Designing a minibinder against a Hexacorallia PB1 domain-containing protein

The target was a PB1 domain-containing protein from Hexacorallia.

Target sequence: MFITVLYGDEESLLFNPSCTVVNLLDNIRERCGFSDSGNILDLTDQTGLVLELTDHQSDNASKYLTQKAEYILVEKRVQQTSTSEPNSSPSQDITYVPLLNKLDKFPNYQMRVAQPSPSPASTGGGKHGKTRKGKRRKANGD

Starting binder sequence: NSFIIKTELKEFDKYYNLIKSYYKGPYDSFFNVEERNGKWIVVLYYRENGRRERLKFEFDTFEDAERFIFLAERRLAQ

Structure prediction before any mutation:
Amino acid sequence: MFITVLYGDEESLLFNPSCTVVNLLDNIRERCGFSDSGNILDLTDQTGLVLELTDHQSDNASKYLTQKAEYILVEKRVQQTSTSEPNSSPSQDITYVPLLNKLDKFPNYQMRVAQPSPSPASTGGGKHGKTRKGKRRKANGD
Amino acid sequence: NSFIIKTELKEFDKYYNLIKSYYKGPYDSFFNVEERNGKWIVVLYYRENGRRERLKFEFDTFEDAERFIFLAERRLAQ
Repeated sequence: MFITVLYGDEESLLFNPSCTVVNLLDNIRERCGFSDSGNILDLTDQTGLVLELTDHQSDNASKYLTQKAEYILVEKRVQQTSTSEPNSSPSQDITYVPLLNKLDKFPNYQMRVAQPSPSPASTGGGKHGKTRKGKRRKANGD
Repeated sequence: NSFIIKTELKEFDKYYNLIKSYYKGPYDSFFNVEERNGKWIVVLYYRENGRRERLKFEFDTFEDAERFIFLAERRLAQ
């Protein structure tokens, strides 16, 4: 089963999500014509929610993608703040730019990343431990 | 550029042994499909000596290409 990636001027291609995320993104880069750029690629759904696939490069991409669904190709732009703010703590500004030229078919499209869910440690001093144990990389700390 | 093997779905067993010999596991190999000149090309991407390589099969219809990938993925997952 395949997904559809939308890009450019009403262009679309089929991709097999049954591979590692890094292989999928490399294949998208090559077939969609971005081989000559160092652009970091990602996908959003039709509402603009960024999948953040770059955080899961060795995972099977089917964990994050729905068969027969359409996704919009985006560029992840990383801006180092050390050039602008020479203070002690460097940070990164991340923005996402759609690589689909017209979003008219998606009038509610809003580019965004998922919000971290509230941590039980921050809201309820529960002694039964964590309610979500598998998400430590995303949970907090940064 | 690699050459393309023109085939049909009924020849799956003939070409599965070839696929198996090039398949390098689920982290280094994967299938995709491309349309070219009204035909459907199944591409097996695999790595050999650190390079990405391609083995290509041409089908008349998308349905046959899709079924070929499904059969291959199921057998390789054993």

All structures and binding effects described here came from computation, not measurement.

In round 1, E34→R, in the binder's first strand, was predicted to disfavor binding relative to the template, meaning the best design so far. E34 had formed a salt bridge with the target's R31, which the arginine hardly reached. Facing one positive charge with another probably caused the loss, and the template was kept.

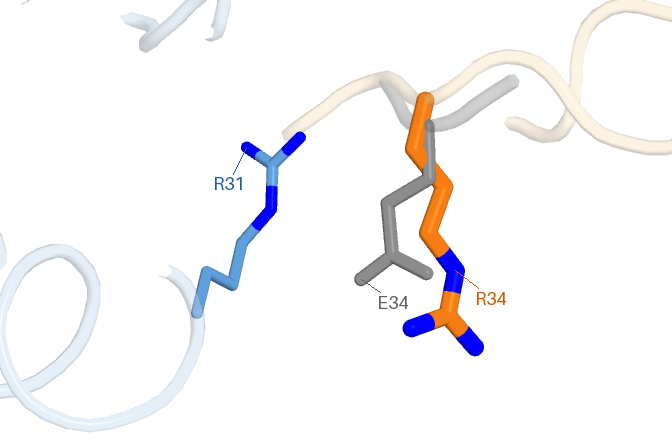
E34→R beside the target's R31, with the old side chain in gray, the new one in orange and target residues in blue. Only one of the repeated predictions is pictured each time, with dashes for its possible hydrogen bonds; the discussion ignores those that don't recur across predictions.

Following N32→V in round 2, the binder was expected to bind less tightly. N32, also in the first strand, had rested against the target's F15 and hydrogen-bonded to its N27 and the backbone of its N16. Valine, which has no polar side-chain atoms, only lay against N27, and the binder's Y45 lost its hold on that residue too. A small polar network seemed to depend on the asparagine, which stayed.

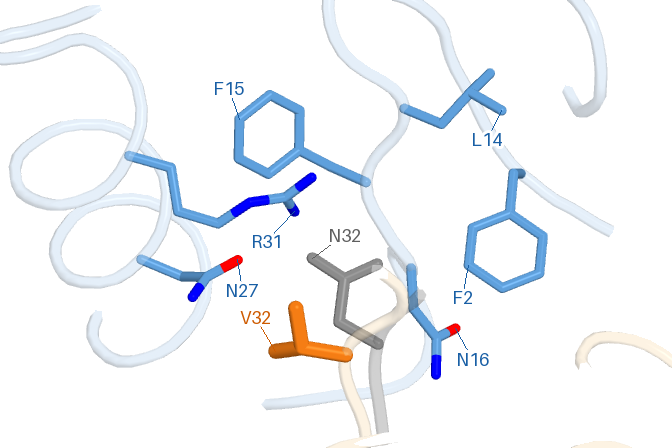
N32→V among the target's F15, N16 and N27.

Round 3 examined V33→M, and predicted binding was diminished. V33 had packed against the target's F2 and L14. Methionine kept F2 and a backbone hydrogen bond to the target's R31 but gave up L14, while the binder's F62 came away from F2. The longer chain probably fitted this hydrophobic patch poorly, and it was dropped.

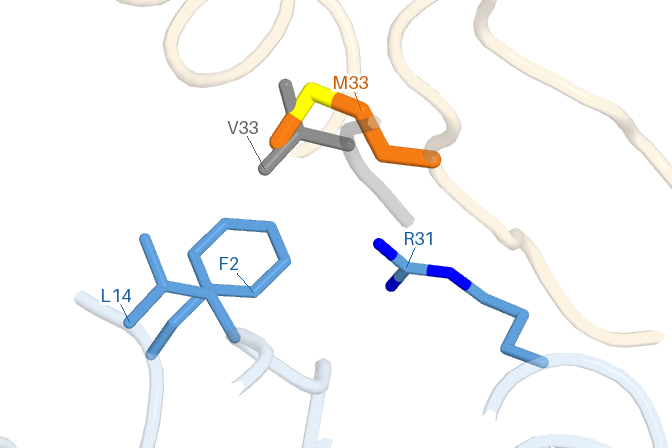
V33→M with the target's F2, L14 and R31.

In round 4, the E73→R variant's modelled engagement with the target faded sharply. E73, in the binder's second helix, had hydrogen-bonded to the target's N16. With arginine, no reliable bound arrangement emerged, so there were no new contacts to inspect. Replacing a hydrogen-bond acceptor with a long, positive donor may have removed an anchor. E73 was retained.

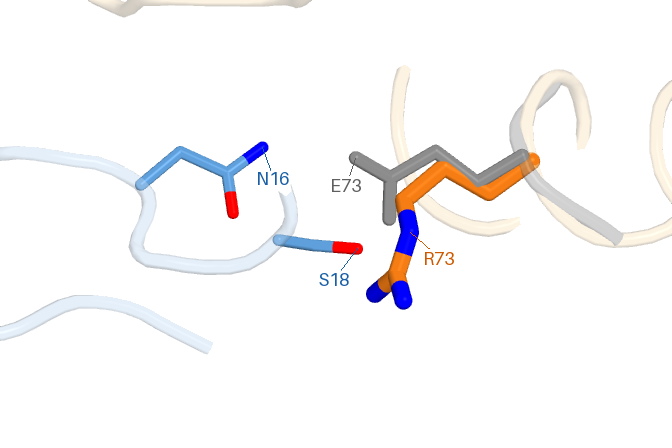
E73→R near the target's N16 and S18, with the variant laid onto the template's pose.

Round 5 compared Y45→L + F62→T with the template, and the computed outcome was negative for binding. Y45, in the second strand, had both packed against and hydrogen-bonded to the target's N27, which leucine only grazed. F62, in the second helix, had covered the target's F2 and L14, whereas threonine scarcely reached F2. A new contact between the binder's W40 and L14 evidently did not compensate. Either lost ring could have been responsible, and neither substitution was kept.

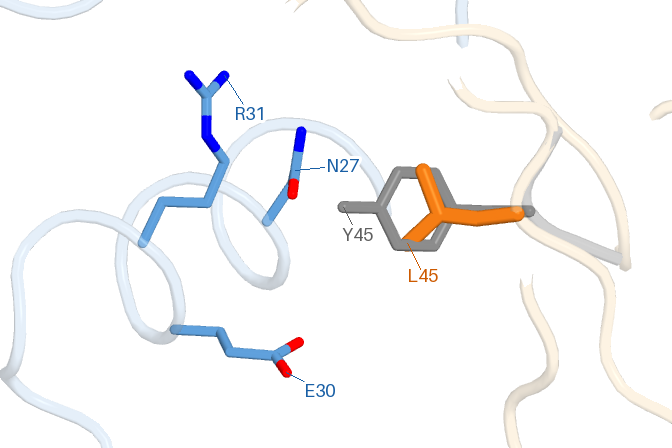
Y45→L, one of the paired substitutions, with the target's N27, E30 and R31.

In round 6, E34→Q had a roughly neutral influence on predicted binding, so the template stood. Glutamine lost the salt bridge and made little contact with the target's R31. The bridge therefore appeared dispensable, which suggested that arginine had suffered in round 1 more from its positive charge than from the missing ion pair.

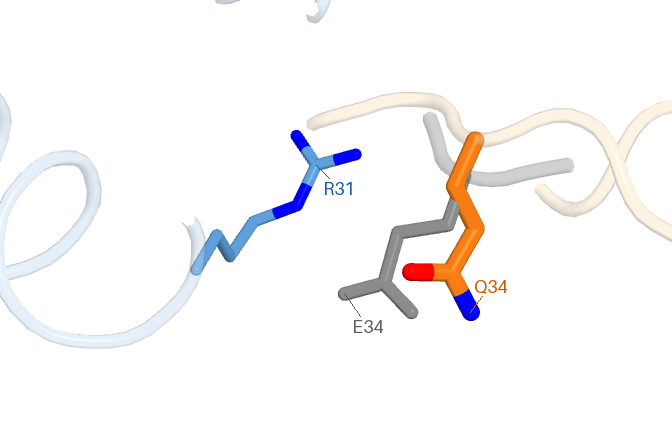
E34→Q beside the target's R31.

After E73→H in round 7, the binder was predicted to bind far less tightly. The glutamate's hydrogen bond to the target's N16 gave way to a complex that could not be modelled with confidence. Histidine can accept a hydrogen bond, but it may have lacked the necessary reach or charge. The template was unchanged.

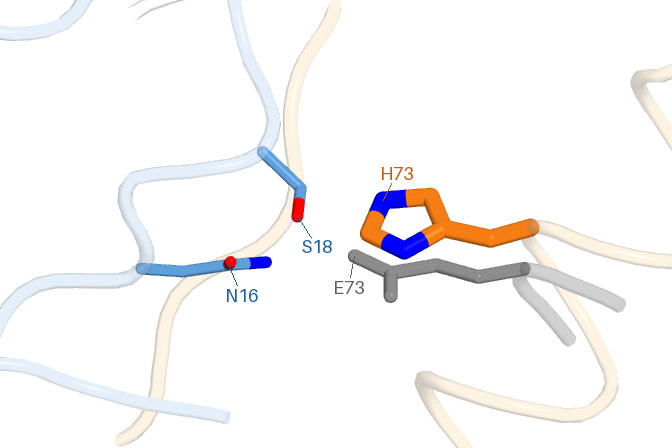
E73→H near the target's N16 and S18.

Round 8 tested E66→I in the second helix, and it reduced computed binding. Isoleucine lay against the target's F2 just as glutamate had, but the binder's F62 lost its own contact there. The branched side chain may have disturbed the packing around that ring, so extra hydrophobicity brought no benefit. E66 remained.

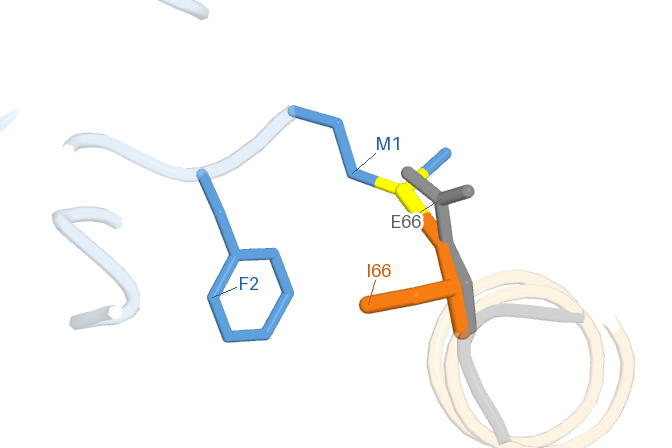
E66→I beside the target's M1 and F2.

With E34→D + R52→W in round 9, the binder's modelled engagement with the target intensified. The shorter aspartate preserved the salt bridge to the target's R31. In the third strand, R52 had only brushed the target's D26, whereas tryptophan settled against the target's N23, although the binder's Y45 stopped packing against the target's N27. The broad indole ring was a plausible source of the gain, but neither substitution was tested alone. Both entered the template.

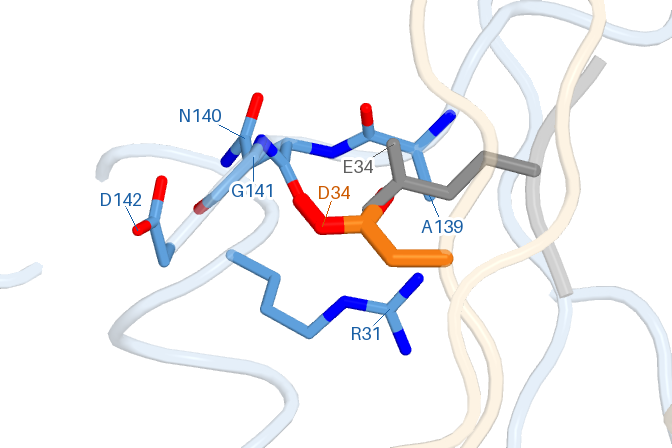
E34→D, one of the paired substitutions, with the target's R31 and its terminal residues A139 to D142.

Round 10 set V33→P against this new template, and the computed outcome was positive for binding. Proline kept valine's contacts with the target's F2 and L14 and added F15, which the binder's N32 ceased to touch. The binder's W40 also came to rest on L14. The backbone hydrogen bond to the target's R31 survived, presumably through the carbonyl, since proline has no backbone NH. A compact, rigid ring seemed to suit the patch where flexible methionine had not, and P33 was carried forward.

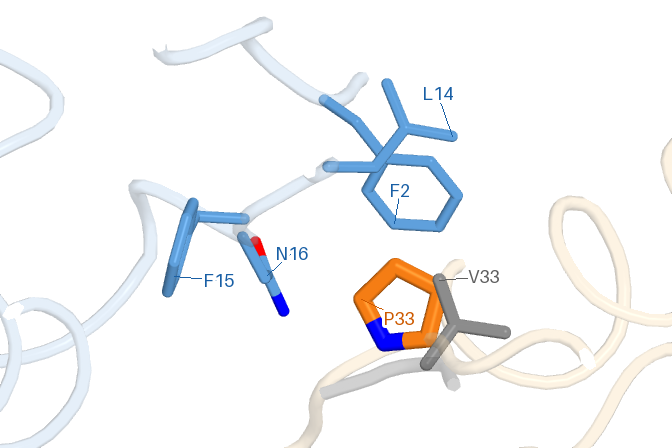
V33→P with the target's F2, L14, F15 and N16.

In round 11, F30→T + N32→Y was predicted to disfavor binding. F30, in the first strand, had spanned the target's C19, N23 and N27, but threonine reached only the first two. Tyrosine traded both of N32's hydrogen bonds for packing against the target's N27 and R31. Backbone hydrogen bonds rearranged around the target's T20 and N23, and the binder's P33 lost its hold on the target's F15 and R31. The cost could not be assigned to either substitution, and both were discarded.

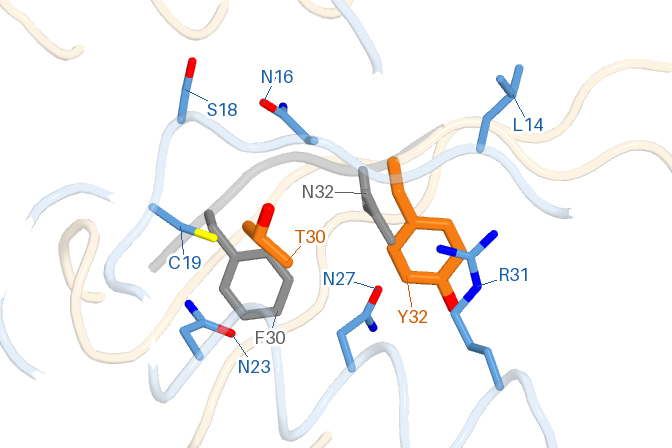
F30→T + N32→Y with the target's N16, C19, N23, N27 and R31.

Following Y27→E + P33→V in round 12, weaker binding was expected. In a binder loop, glutamate kept Y27's backbone hydrogen bond to the target's N23 but lost the ring's contact with the target's T20. Valine handed the target's F15 back to the binder's N32. Undoing round 10 could by itself have accounted for a decline, so the effect of Y27→E remained uncertain. The template was kept.

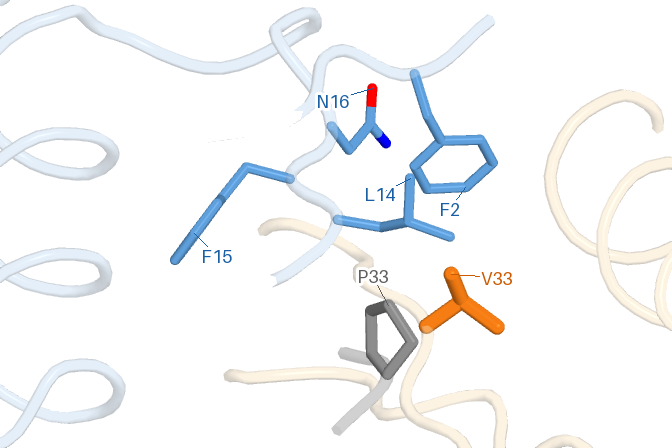
P33→V, one of the paired substitutions, with the target's F2, L14, F15 and N16.

Round 13 examined F30→M, and predicted binding was greatly diminished. Methionine kept the contacts with the target's C19, N23 and N27 and even added L24. Elsewhere, the binder's P26 and Y45 gained contacts, while its P33 lost the target's F15. These changes did not explain so large a drop, though a flat, rigid ring may have seated the strand better. F30 stayed.

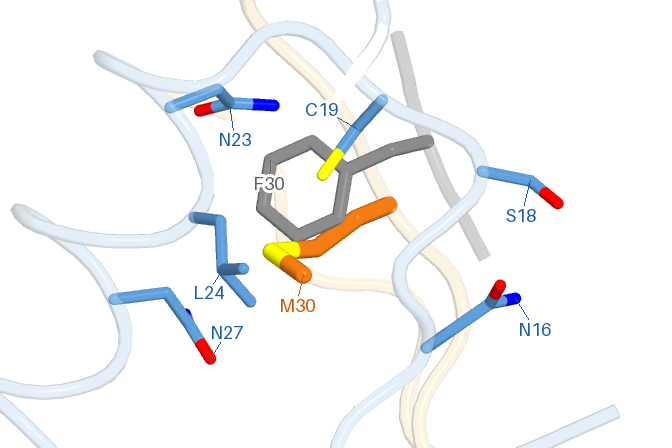
F30→M among the target's C19, N23, L24 and N27.

In round 14, the F70→H + E73→R variant's computed engagement fell steeply. In the template's second helix, F70 had rested on the target's M1 and E73 had bonded to its N16, but the variant had no credible docked structure. E73→R alone had done similar damage earlier, so little could be concluded about histidine at 70. Neither was adopted.

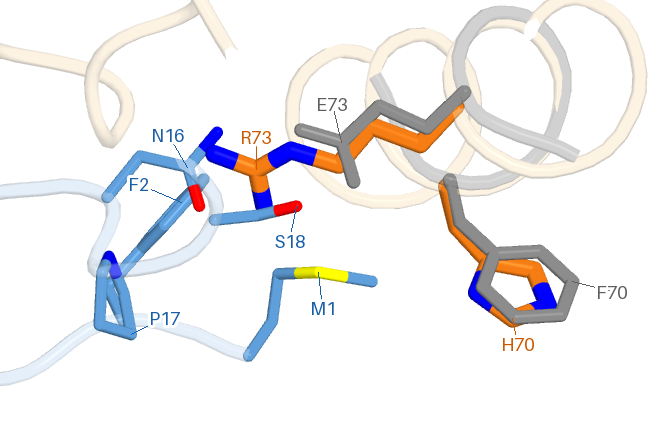
F70→H + E73→R near the target's M1, F2 and N16, with the variant laid onto the template's pose.

Round 15 compared N32→S with the template, and the predicted outcome was strongly negative for binding. Asparagine had linked the target's N16 backbone and N27, whereas the serine variant could not be placed with confidence. A short hydroxyl probably could not bridge both partners. Together with the valine and tyrosine results, this pointed to a need for the amide itself, and N32 was retained.

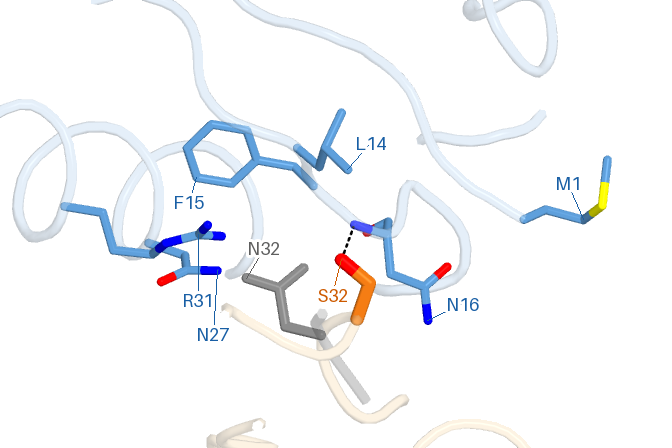
N32→S with the target's F15, N16 and N27.

In round 16, F30→M + F31→L was predicted to disfavor binding heavily. The binder shifted on the target, leaving methionine with none of F30's steady contacts. Leucine lost F31's backbone hydrogen bond to the target's N16, and the binder's Y27, P33 and F62 each lost a contact. Since F30→M had been very costly alone, the share due to F31→L was unclear. The pair was set aside.

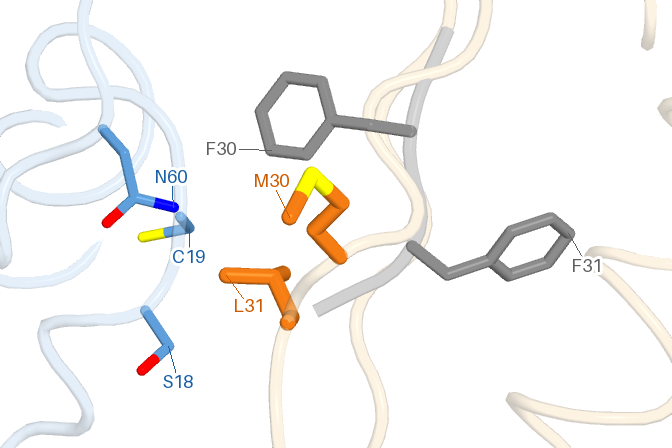
F30→M + F31→L near the target's S18, C19 and N60, with the previous binder laid onto the new pose.

After E73→N in round 17, the binder was expected to bind much less tightly. Once more, removing the glutamate that bonded to the target's N16 left no dependable complex. Asparagine is polar but shorter and uncharged. Like arginine and histidine, it suggested that this site needed a carboxylate at the right distance, and E73 was kept.

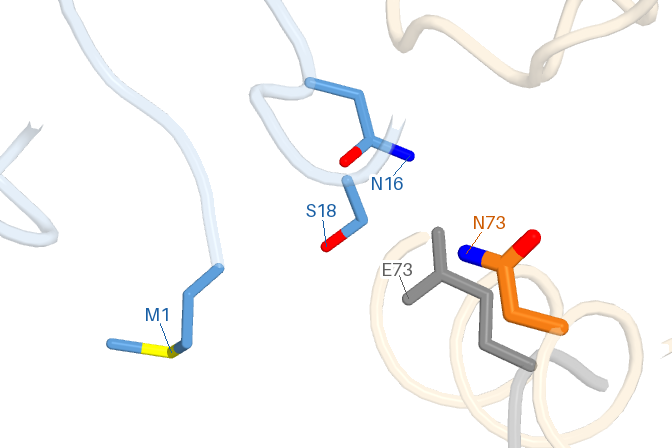
E73→N near the target's M1, N16 and S18.

Round 18 examined Y45→R, which severely reduced predicted binding and was not adopted. By then Y45 only skimmed the target's N27 and R31, yet the arginine variant gave no trustworthy bound structure. Such light contacts did not explain the result. A positive charge near R31, or poorer support for the binder's own sheet, may have contributed.

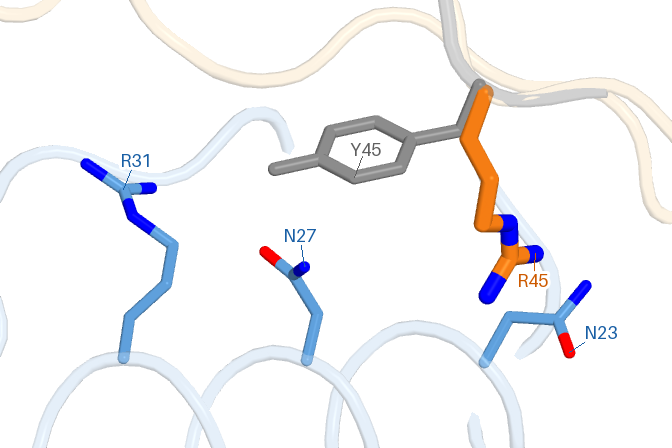
Y45→R near the target's N23, N27 and R31, with the variant laid onto the template's pose.

The best design overall was the template from round 10, carrying V33→P + E34→D + R52→W. It was predicted to bind far better than the starting binder, with a confidently modelled interface.

Final binder sequence: NSFIIKTELKEFDKYYNLIKSYYKGPYDSFFNPDERNGKWIVVLYYRENGRWERLKFEFDTFEDAERFIFLAERRLAQ

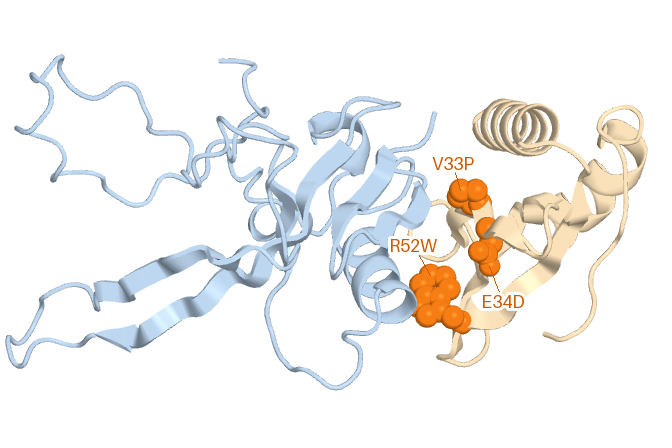
The whole final complex, with the target in pale blue, the binder in pale orange and the side chains that differ from the start as orange spheres.

For this target, the predictions favored a binder strand with phenylalanine at 30 against the target's C19, N23 and N27, asparagine at 32 bridging the target's N16 and N27, and compact proline at 33 on the target's F2, L14 and F15. They also strongly favored glutamate at binder position 73, facing the target's N16. Near the target's R31, position 34 accepted an acidic or neutral polar residue, and aspartate there was favored in combination with tryptophan at 52 against the target's N23. The binder's W40, F62, E66, I69 and F70 completed the cover over the target's M1, F2 and L14, while its Y27 met the target's T20 and its R54 paired with the target's E30, though most of these were never tested singly. The predictions argued against arginine at binder positions 34 and 45, methionine at 30 and 33, isoleucine at 66, and every replacement tried for N32 or E73.